# A Minibinder on the Strands of a Bacterial HEPN Protein

The surface covered by this binder consisted of strands and adjoining loops on a bacterial HEPN AbiU2-like domain-containing protein. Methionines, prolines and a tyrosine made up much of it, interspersed with arginines and aspartates.

Target sequence: MNVNESKSLLHWNYFLALESDVERLARFVEFAGNNFDTYSIEIAHLFLAAASEVDVVTKQLCLLVDTAANPKNIEQYRAVLRRCLPEIENSLITIPRYGLDFRPWGSWENGETPDWWSAHNKVKHQRGEHFALANLKNVLNAMAGLFVVVLYYYRHVIDDRRIEPPPNLFTPPADLAMVCPTLGGPMALYFTEDER

Starting minibinder, 86 residues: MTDEQVIAIMKYFNKLFLSAGYQAYVPVEDSDSVKIFTLEDALDAVENGTEDEETLAAIRKALRRNVKVLLLEFSEEQLLEFGKLA

Structure prediction before any mutation:
Amino acid sequence: MNVNESKSLLHWNYFLALESDVERLARFVEFAGNNFDTYSIEIAHLFLAAASEVDVVTKQLCLLVDTAANPKNIEQYRAVLRRCLPEIENSLITIPRYGLDFRPWGSWENGETPDWWSAHNKVKHQRGEHFALANLKNVLNAMAGLFVVVLYYYRHVIDDRRIEPPPNLFTPPADLAMVCPTLGGPMALYFTEDER
Amino acid sequence: MTDEQVIAIMKYFNKLFLSAGYQAYVPVEDSDSVKIFTLEDALDAVENGTEDEETLAAIRKALRRNVKVLLLEFSEEQLLEFGKLA
Repeated sequence: MNVNESKSLLHWNYFLALESDVERLARFVEFAGNNFDTYSIEIAHLFLAAASEVDVVTKQLCLLVDTAANPKNIEQYRAVLRRCLPEIENSLITIPRYGLDFRPWGSWENGETPDWWSAHNKVKHQRGEHFALANLKNVLNAMAGLFVVVLYYYRHVIDDRRIEPPPNLFTPPADLAMVCPTLGGPMALYFTEDER
Repeated sequence: MTDEQVIAIMKYFNKLFLSAGYQAYVPVEDSDSVKIFTLEDALDAVENGTEDEETLAAIRKALRRNVKVLLLEFSEEQLLEFGKLA
């Protein structure tokens, strides 16, 4: 049997697992602006896991859109993606259940590293000094940032422009994807028509 | 496809979404804010004019985009027929 290549939902499944863990935080702290500075060990674990996955997926996305690239850091990721996927920095992610919205890559428009990325580096290297940066605002932004790059990754690699199951908490940018029913009945995420 | 047809199609699909246990949302951006509607509230707003004109235009644009996604799964003829059932 010749199995030269199979599609991997590794990053999709990992995102969904992290989303499920983040969703459980709402049992203990409401996802509202008044709680954005709330920090905890559990938030720190999820924040660092999300940011680590952002690094993995963003590098893979860069390699997909520019096979000659070899980016090593967030500034180099920006350089590749601004050239190849300029729309990514304006991606709007929402959590409609809580009335929240995020532009996790929006600072790239101004040439700036996202605050949540800088925060994760500080927490990773000096948690004792920067523990309060492992907060609700930063984990939700990191998860939104991860969702953006996971969405663009799979838009590039899947053949039939749909992926299952859809997320429970995060909603994609309207110009990139929509959740709707399949003919078979289950809900799926469908990528819209695009120019790439 | 007319605005009335788009609304009718999306009403049909809202019923399907809810019957499957899925709450659909319509996030829209106007001027300097993001507003998040349930699909039910978005449809009600465009039918009854309960939002300002910039918001209504953004909702109509979002609903048309949703129909374009549905065309990946359904034909235009099917969607128009579903709209008659709404």

The binder's first and third helices lay against the target segment around Met178, Pro181 and Tyr190, while its two strands covered a second patch, from Leu92 to Arg103. Each variant was made from the best design so far, the incumbent, and compared with it. All structures and binding effects described here were computed, not measured.

## Round 1. Position 24

Here the change of alanine 24 to tyrosine kept predicted binding about steady. The alanine, in a binder loop, had no consistent partner, whereas the tyrosine lay against target Met178 and hydrogen-bonded to the backbone of Val179. Elsewhere, binder Glu29 reached target Leu92, but binder Tyr22 and Leu72 lost target Val179 and Arg161, respectively. Gains and losses may have cancelled, and the starting design remained the incumbent.

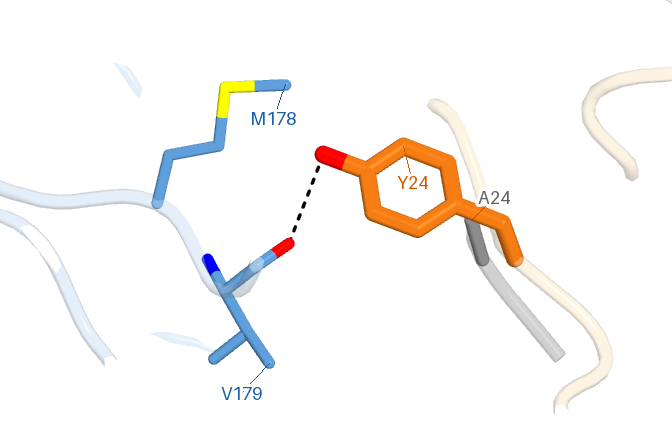
Alanine 24 to tyrosine, with the old side chain gray, the new one orange, and target Met178 and Val179 blue. The close-ups each come from a single predicted structure, whose polar contacts are dashed; the text counts only contacts that most of the models share.

## Round 2. Position 72

For leucine 72 to glutamate, the affinity prediction was a decline from the incumbent. The leucine, on the third helix, had rested against target Arg161 and Tyr190, and without it the binder could not be placed reliably. Although the arginine offered an opposite charge, a carboxylate was probably a poor substitute for nonpolar packing.

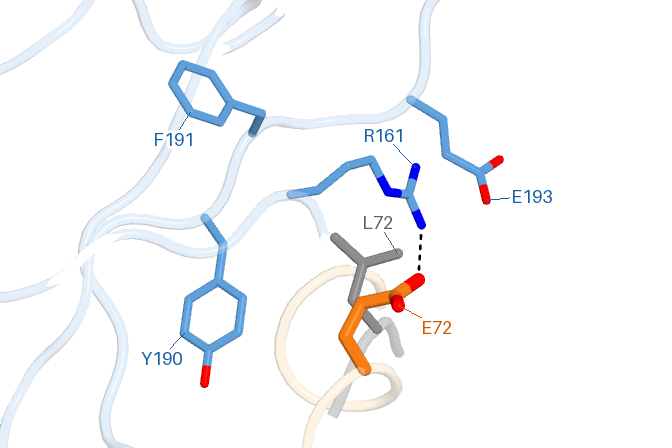
Leucine 72 to glutamate, with target Arg161, Tyr190, Phe191 and Glu193.

## Round 3. Positions 25 and 74

When the changes tyrosine 25 to tryptophan and phenylalanine 74 to methionine were put into the binder, predicted affinity fell sharply. Tyr25, on the first strand, had covered target Pro96, and Phe74, in a loop, had met target Leu183. No dependable arrangement of the complex emerged, so the loss could not be assigned to either the larger ring or the more flexible chain.

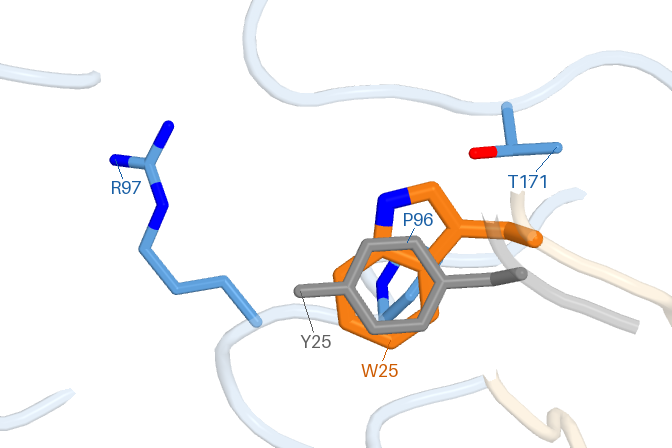
Tyrosine 25 to tryptophan, superimposed on the earlier design's pose, with target Pro96, Arg97 and Thr171.

## Round 4. Positions 69 and 74

Valine 69 to methionine and phenylalanine 74 to valine were evaluated together, and the result was modelled as a far looser binder than the incumbent. Val69 had sat against target Met178 and Tyr190, and Phe74 against Leu183. The variant's position on the target was uncertain. Methionine may have crowded the first site, or the second may have needed its ring.

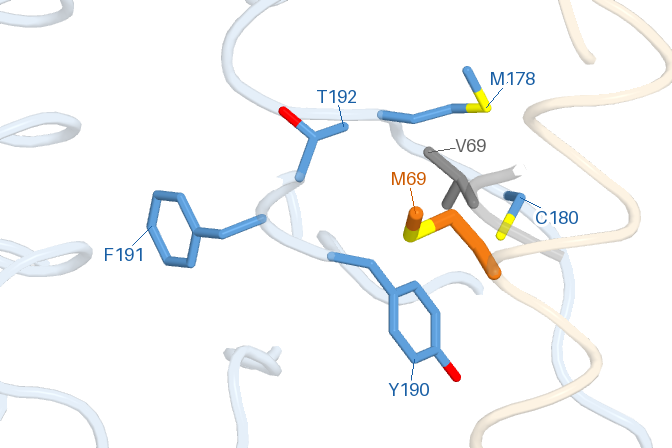
Valine 69 to methionine, with target Met178, Cys180 and Tyr190 among the residues drawn.

## Round 5. Positions 20 and 30

Alanine 20 to methionine, combined with aspartate 30 to valine, was expected to strengthen the complex. On the first helix, methionine reached target Met187, where alanine had made no lasting contact. Position 30, on the first strand, had no regular target partner before or after. The new nonpolar contact was one possible cause and valine's preference for strands another, but this round could not separate them. Both changes were carried forward in the new incumbent.

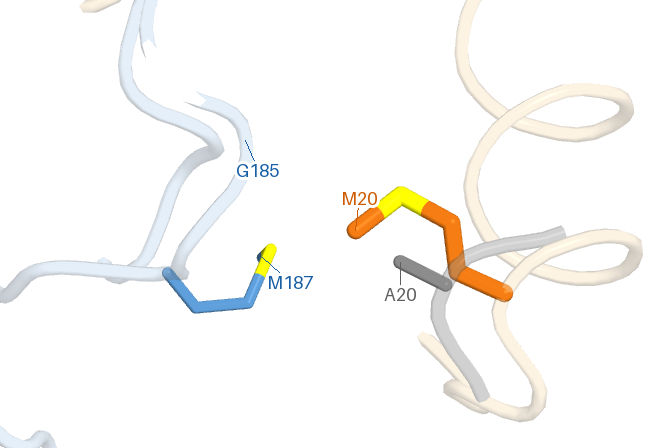
Alanine 20 to methionine, with target Gly185 and Met187.

## Round 6. Position 34

Here valine 34 to leucine lowered predicted binding greatly. Both side chains touched target Leu92 and Asp101 from the second strand, but with leucine present, binder Ile36 lost target Pro96 and Gly99. The longer side chain may have shifted the strand, keeping its own partners at its neighbour's expense.

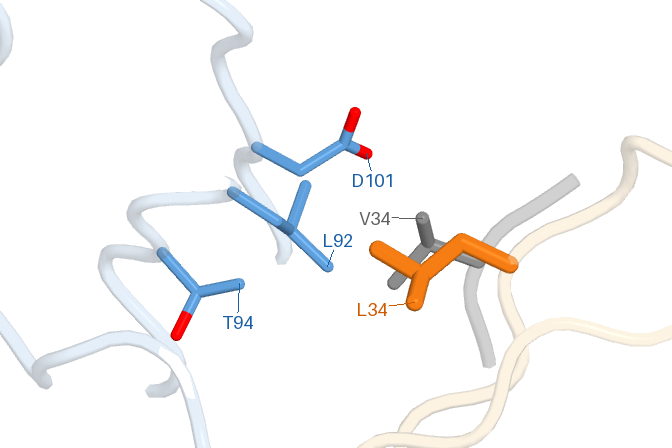
Valine 34 to leucine, with target Leu92, Thr94 and Asp101.

## Round 7. Positions 25 and 73

For tyrosine 25 to glutamate with glutamate 73 to valine, computed affinity showed a steep decline from the incumbent. Binder Glu73 had formed a salt bridge with target Arg162, hydrogen-bonded to Tyr190 and the Leu183 backbone, and lain against Thr182. Valine could supply none of those polar bonds, and the other change removed the ring from target Pro96. The variant had no reliable placement, and either loss could have contributed.

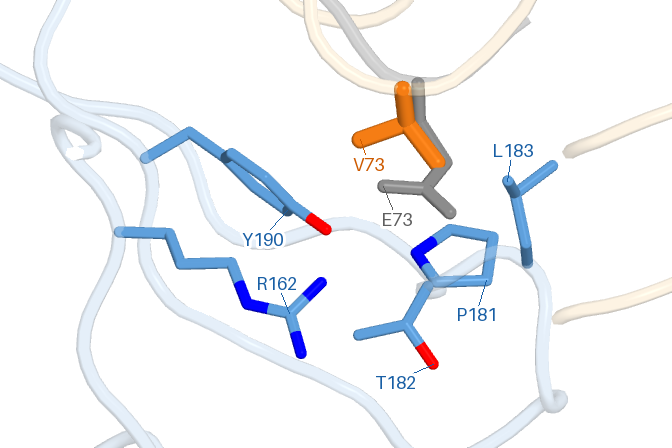
Glutamate 73 to valine, with target Arg162, Pro181, Thr182, Leu183 and Tyr190.

## Round 8. Position 25

When tyrosine 25 was changed to aspartate, predicted affinity fell. The aspartate still touched target Pro96, so the difference probably lay in the quality of the contact. An aromatic face suits a proline ring, whereas a short carboxylate offers little nonpolar surface and is costly to withdraw from water.

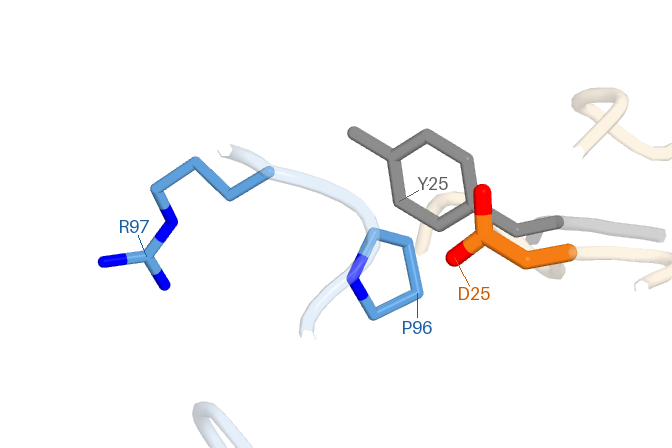
Tyrosine 25 to aspartate, with target Pro96 and Arg97.

## Round 9. Position 36

The change under evaluation was isoleucine 36 to serine, and it gave a much looser predicted binder than the incumbent. From the second strand, isoleucine had spanned target Thr94, Pro96 and Gly99. With serine, no convincing bound arrangement was found, presumably because a small polar group could not reproduce that close fit.

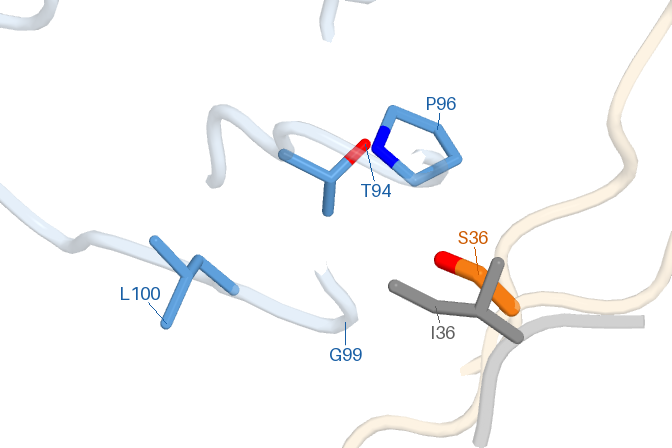
Isoleucine 36 to serine, with target Thr94, Pro96, Gly99 and Leu100.

## Round 10. Position 72

Leucine 72 to arginine was expected to leave the strength of the complex essentially unchanged. Leucine's packing against target Arg161 and Tyr190 gave way to a hydrogen bond with the backbone of Phe191, and the new positive charge sat close to Arg161. That bond, which a glutamate side chain could not have donated, may have offset the repulsion and lost packing. Leucine was retained.

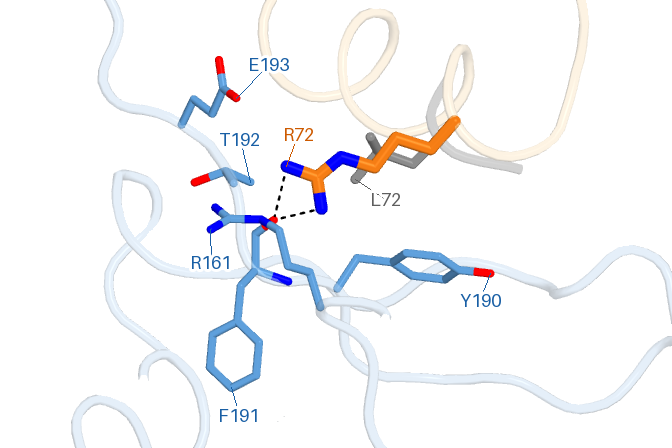
Leucine 72 to arginine, with target Arg161 and Tyr190 through Glu193.

## Round 11. Position 36

Here isoleucine 36 to leucine lowered computed binding severely. Isoleucine had fitted against target Thr94, Pro96 and Gly99, but its isomer left the binder without a well-defined position. Since the two differ only in where they branch, the site appeared to depend on shape, or on isoleucine's suitability for a strand, beyond simple hydrophobicity.

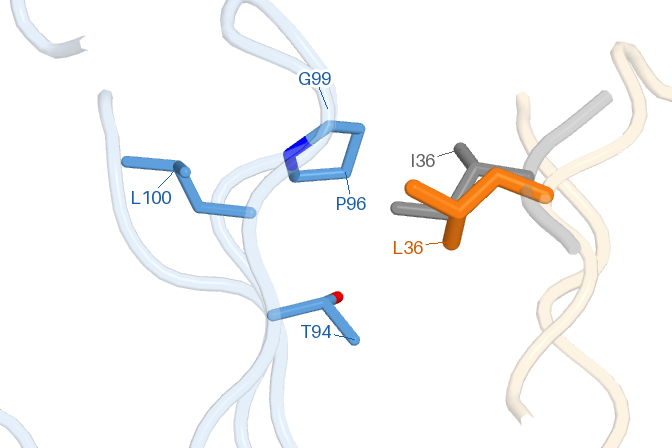
Isoleucine 36 to leucine, with target Thr94, Pro96, Gly99 and Leu100.

## Round 12. Positions 17 and 66

For phenylalanine 17 to valine with asparagine 66 to glutamate, the prediction was a large decline in affinity. Phe17, on the first helix, had covered target Pro181 and Met187, while Asn66, on the third, had met Met178. The complex could not be modelled with confidence. Losing the ring and placing a charge beside methionine were both plausible costs, and neither was tested alone.

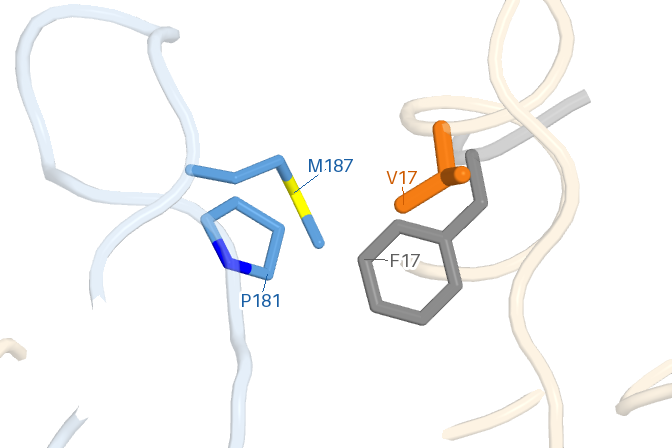
Phenylalanine 17 to valine, with target Pro181 and Met187.

## Round 13. Position 20

When methionine 20 was changed to aspartate, predicted affinity roughly held. The contact with target Met187 disappeared, and aspartate merely grazed Gly185. Methionine's packing therefore seemed dispensable, which cautioned against crediting it with the gain in round 5. The incumbent kept Met20.

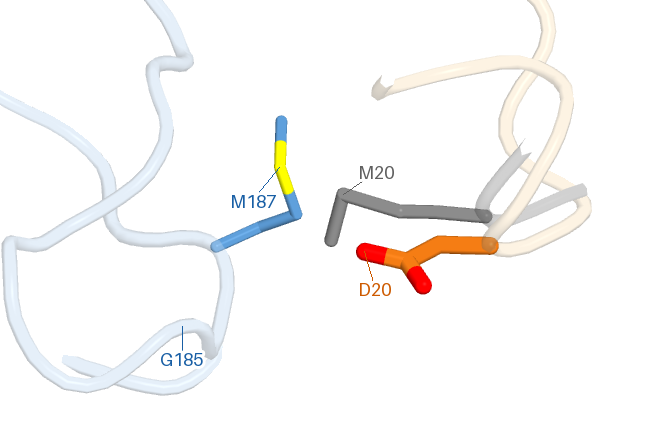
Methionine 20 to aspartate, with target Gly185 and Met187.

## Round 14. Position 65

Arginine 65 to isoleucine was evaluated next, and the variant was modelled as about as tight a binder as the incumbent. On the third helix, arginine had leaned on target Ala174; isoleucine did likewise and also reached Thr192. Neither the charge nor the added contact appeared decisive, and arginine stayed.

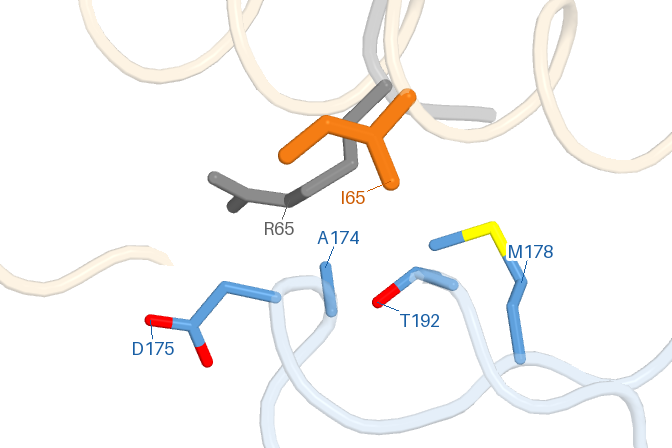
Arginine 65 to isoleucine, with target Ala174, Asp175, Met178 and Thr192.

## Round 15. Position 36

Isoleucine 36 to valine was expected to weaken the complex. Valine kept target Pro96 but lost Thr94 and Gly99, although binder Met20 gained target Pro181. The penalty was milder than with serine or leucine, suggesting that branching at the beta carbon preserved part of the fit and that isoleucine's extra carbon completed it.

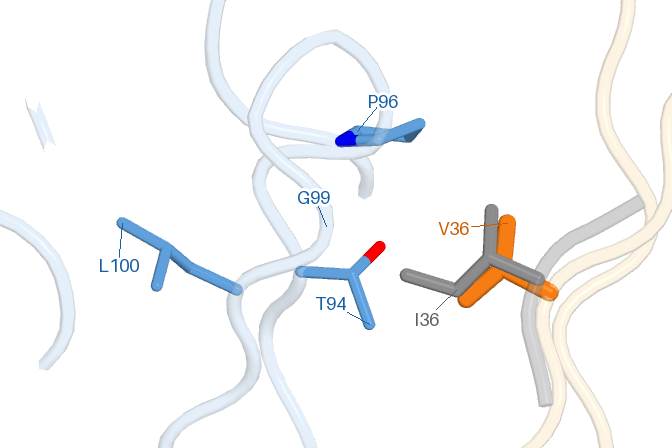
Isoleucine 36 to valine, with target Thr94, Pro96, Gly99 and Leu100.

## Round 16. Position 17

Here phenylalanine 17 to tyrosine raised predicted binding. Both rings lay against target Pro181 and Met187, and the added hydroxyl showed no hydrogen bond to the target, so the contacts did not explain the gain. The variant became the incumbent.

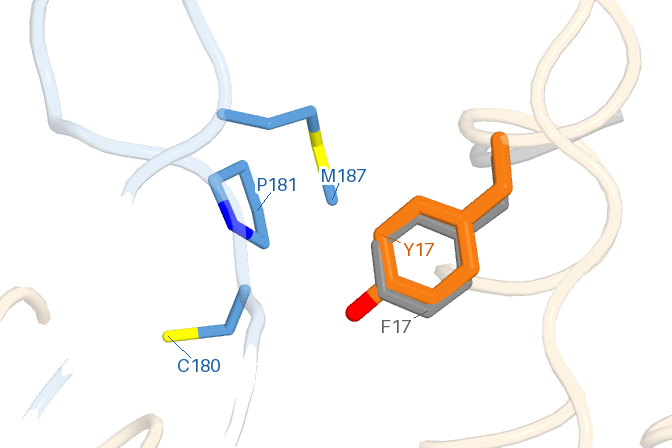
Phenylalanine 17 to tyrosine, with target Cys180, Pro181 and Met187.

## Round 17. Position 62

For alanine 62 to tyrosine, computed affinity showed an improvement over the incumbent. Alanine, on the third helix, had only brushed target Met178. Tyrosine settled against both Ala174 and Met178, and binder Val69 gained target Cys180. The ring probably covered nonpolar surface beyond the reach of a methyl group, and the change was kept.

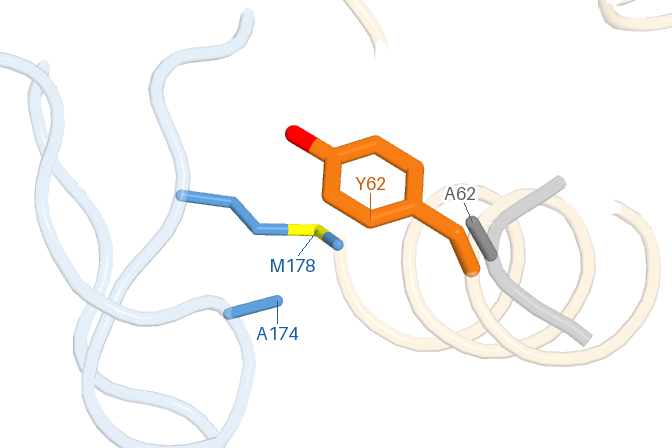
Alanine 62 to tyrosine, with target Ala174 and Met178.

## The resulting design

The best design overall was that of round 17, which differed from the start by carrying Tyr17, Met20, Val30 and Tyr62. It was predicted to bind far better than the starting design, and its interface was modelled with confidence.

Final sequence: MTDEQVIAIMKYFNKLYLSMGYQAYVPVEVSDSVKIFTLEDALDAVENGTEDEETLAAIRKYLRRNVKVLLLEFSEEQLLEFGKLA

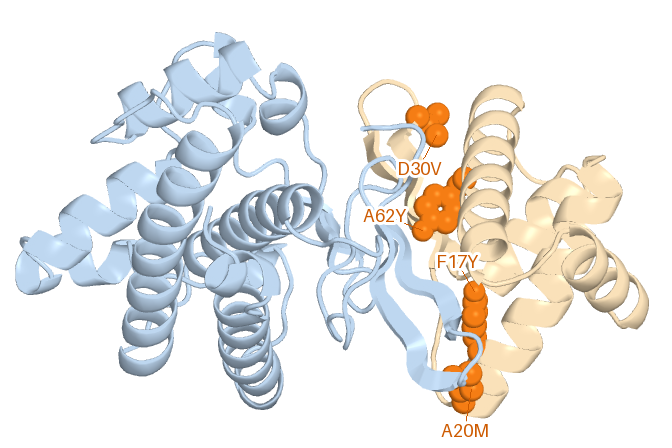
The whole final complex, with the target pale blue, the binder pale orange, and side chains that differ from the start as orange spheres.

## What the target asked of a binder

On the helices, the predictions favored aromatic rings over the target's nonpolar surface: tyrosine at binder position 17 against Pro181 and Met187, and at 62 against Ala174 and Met178. Binder Phe13, Tyr22 and Leu70 added packing but were never varied. Binder Asn66, Val69, Phe74 and Glu73, the last with its salt bridge to target Arg162, seemed prudent to retain, although each was altered only in a paired change.

On the strands, the predictions favored an exact fit: beta-branched valine at 34, isoleucine at 36, and tyrosine at 25 against target Pro96. Binder positions 20, 24 and 65 were more permissive, and 72 accepted arginine as well as leucine.

The changes to avoid, by these predictions, were acidic side chains at 25 or 72, leucine at 34 or 36, and smaller residues at 36. An added contact did not guarantee a predicted gain, and on the second strand even a conservative exchange could be costly.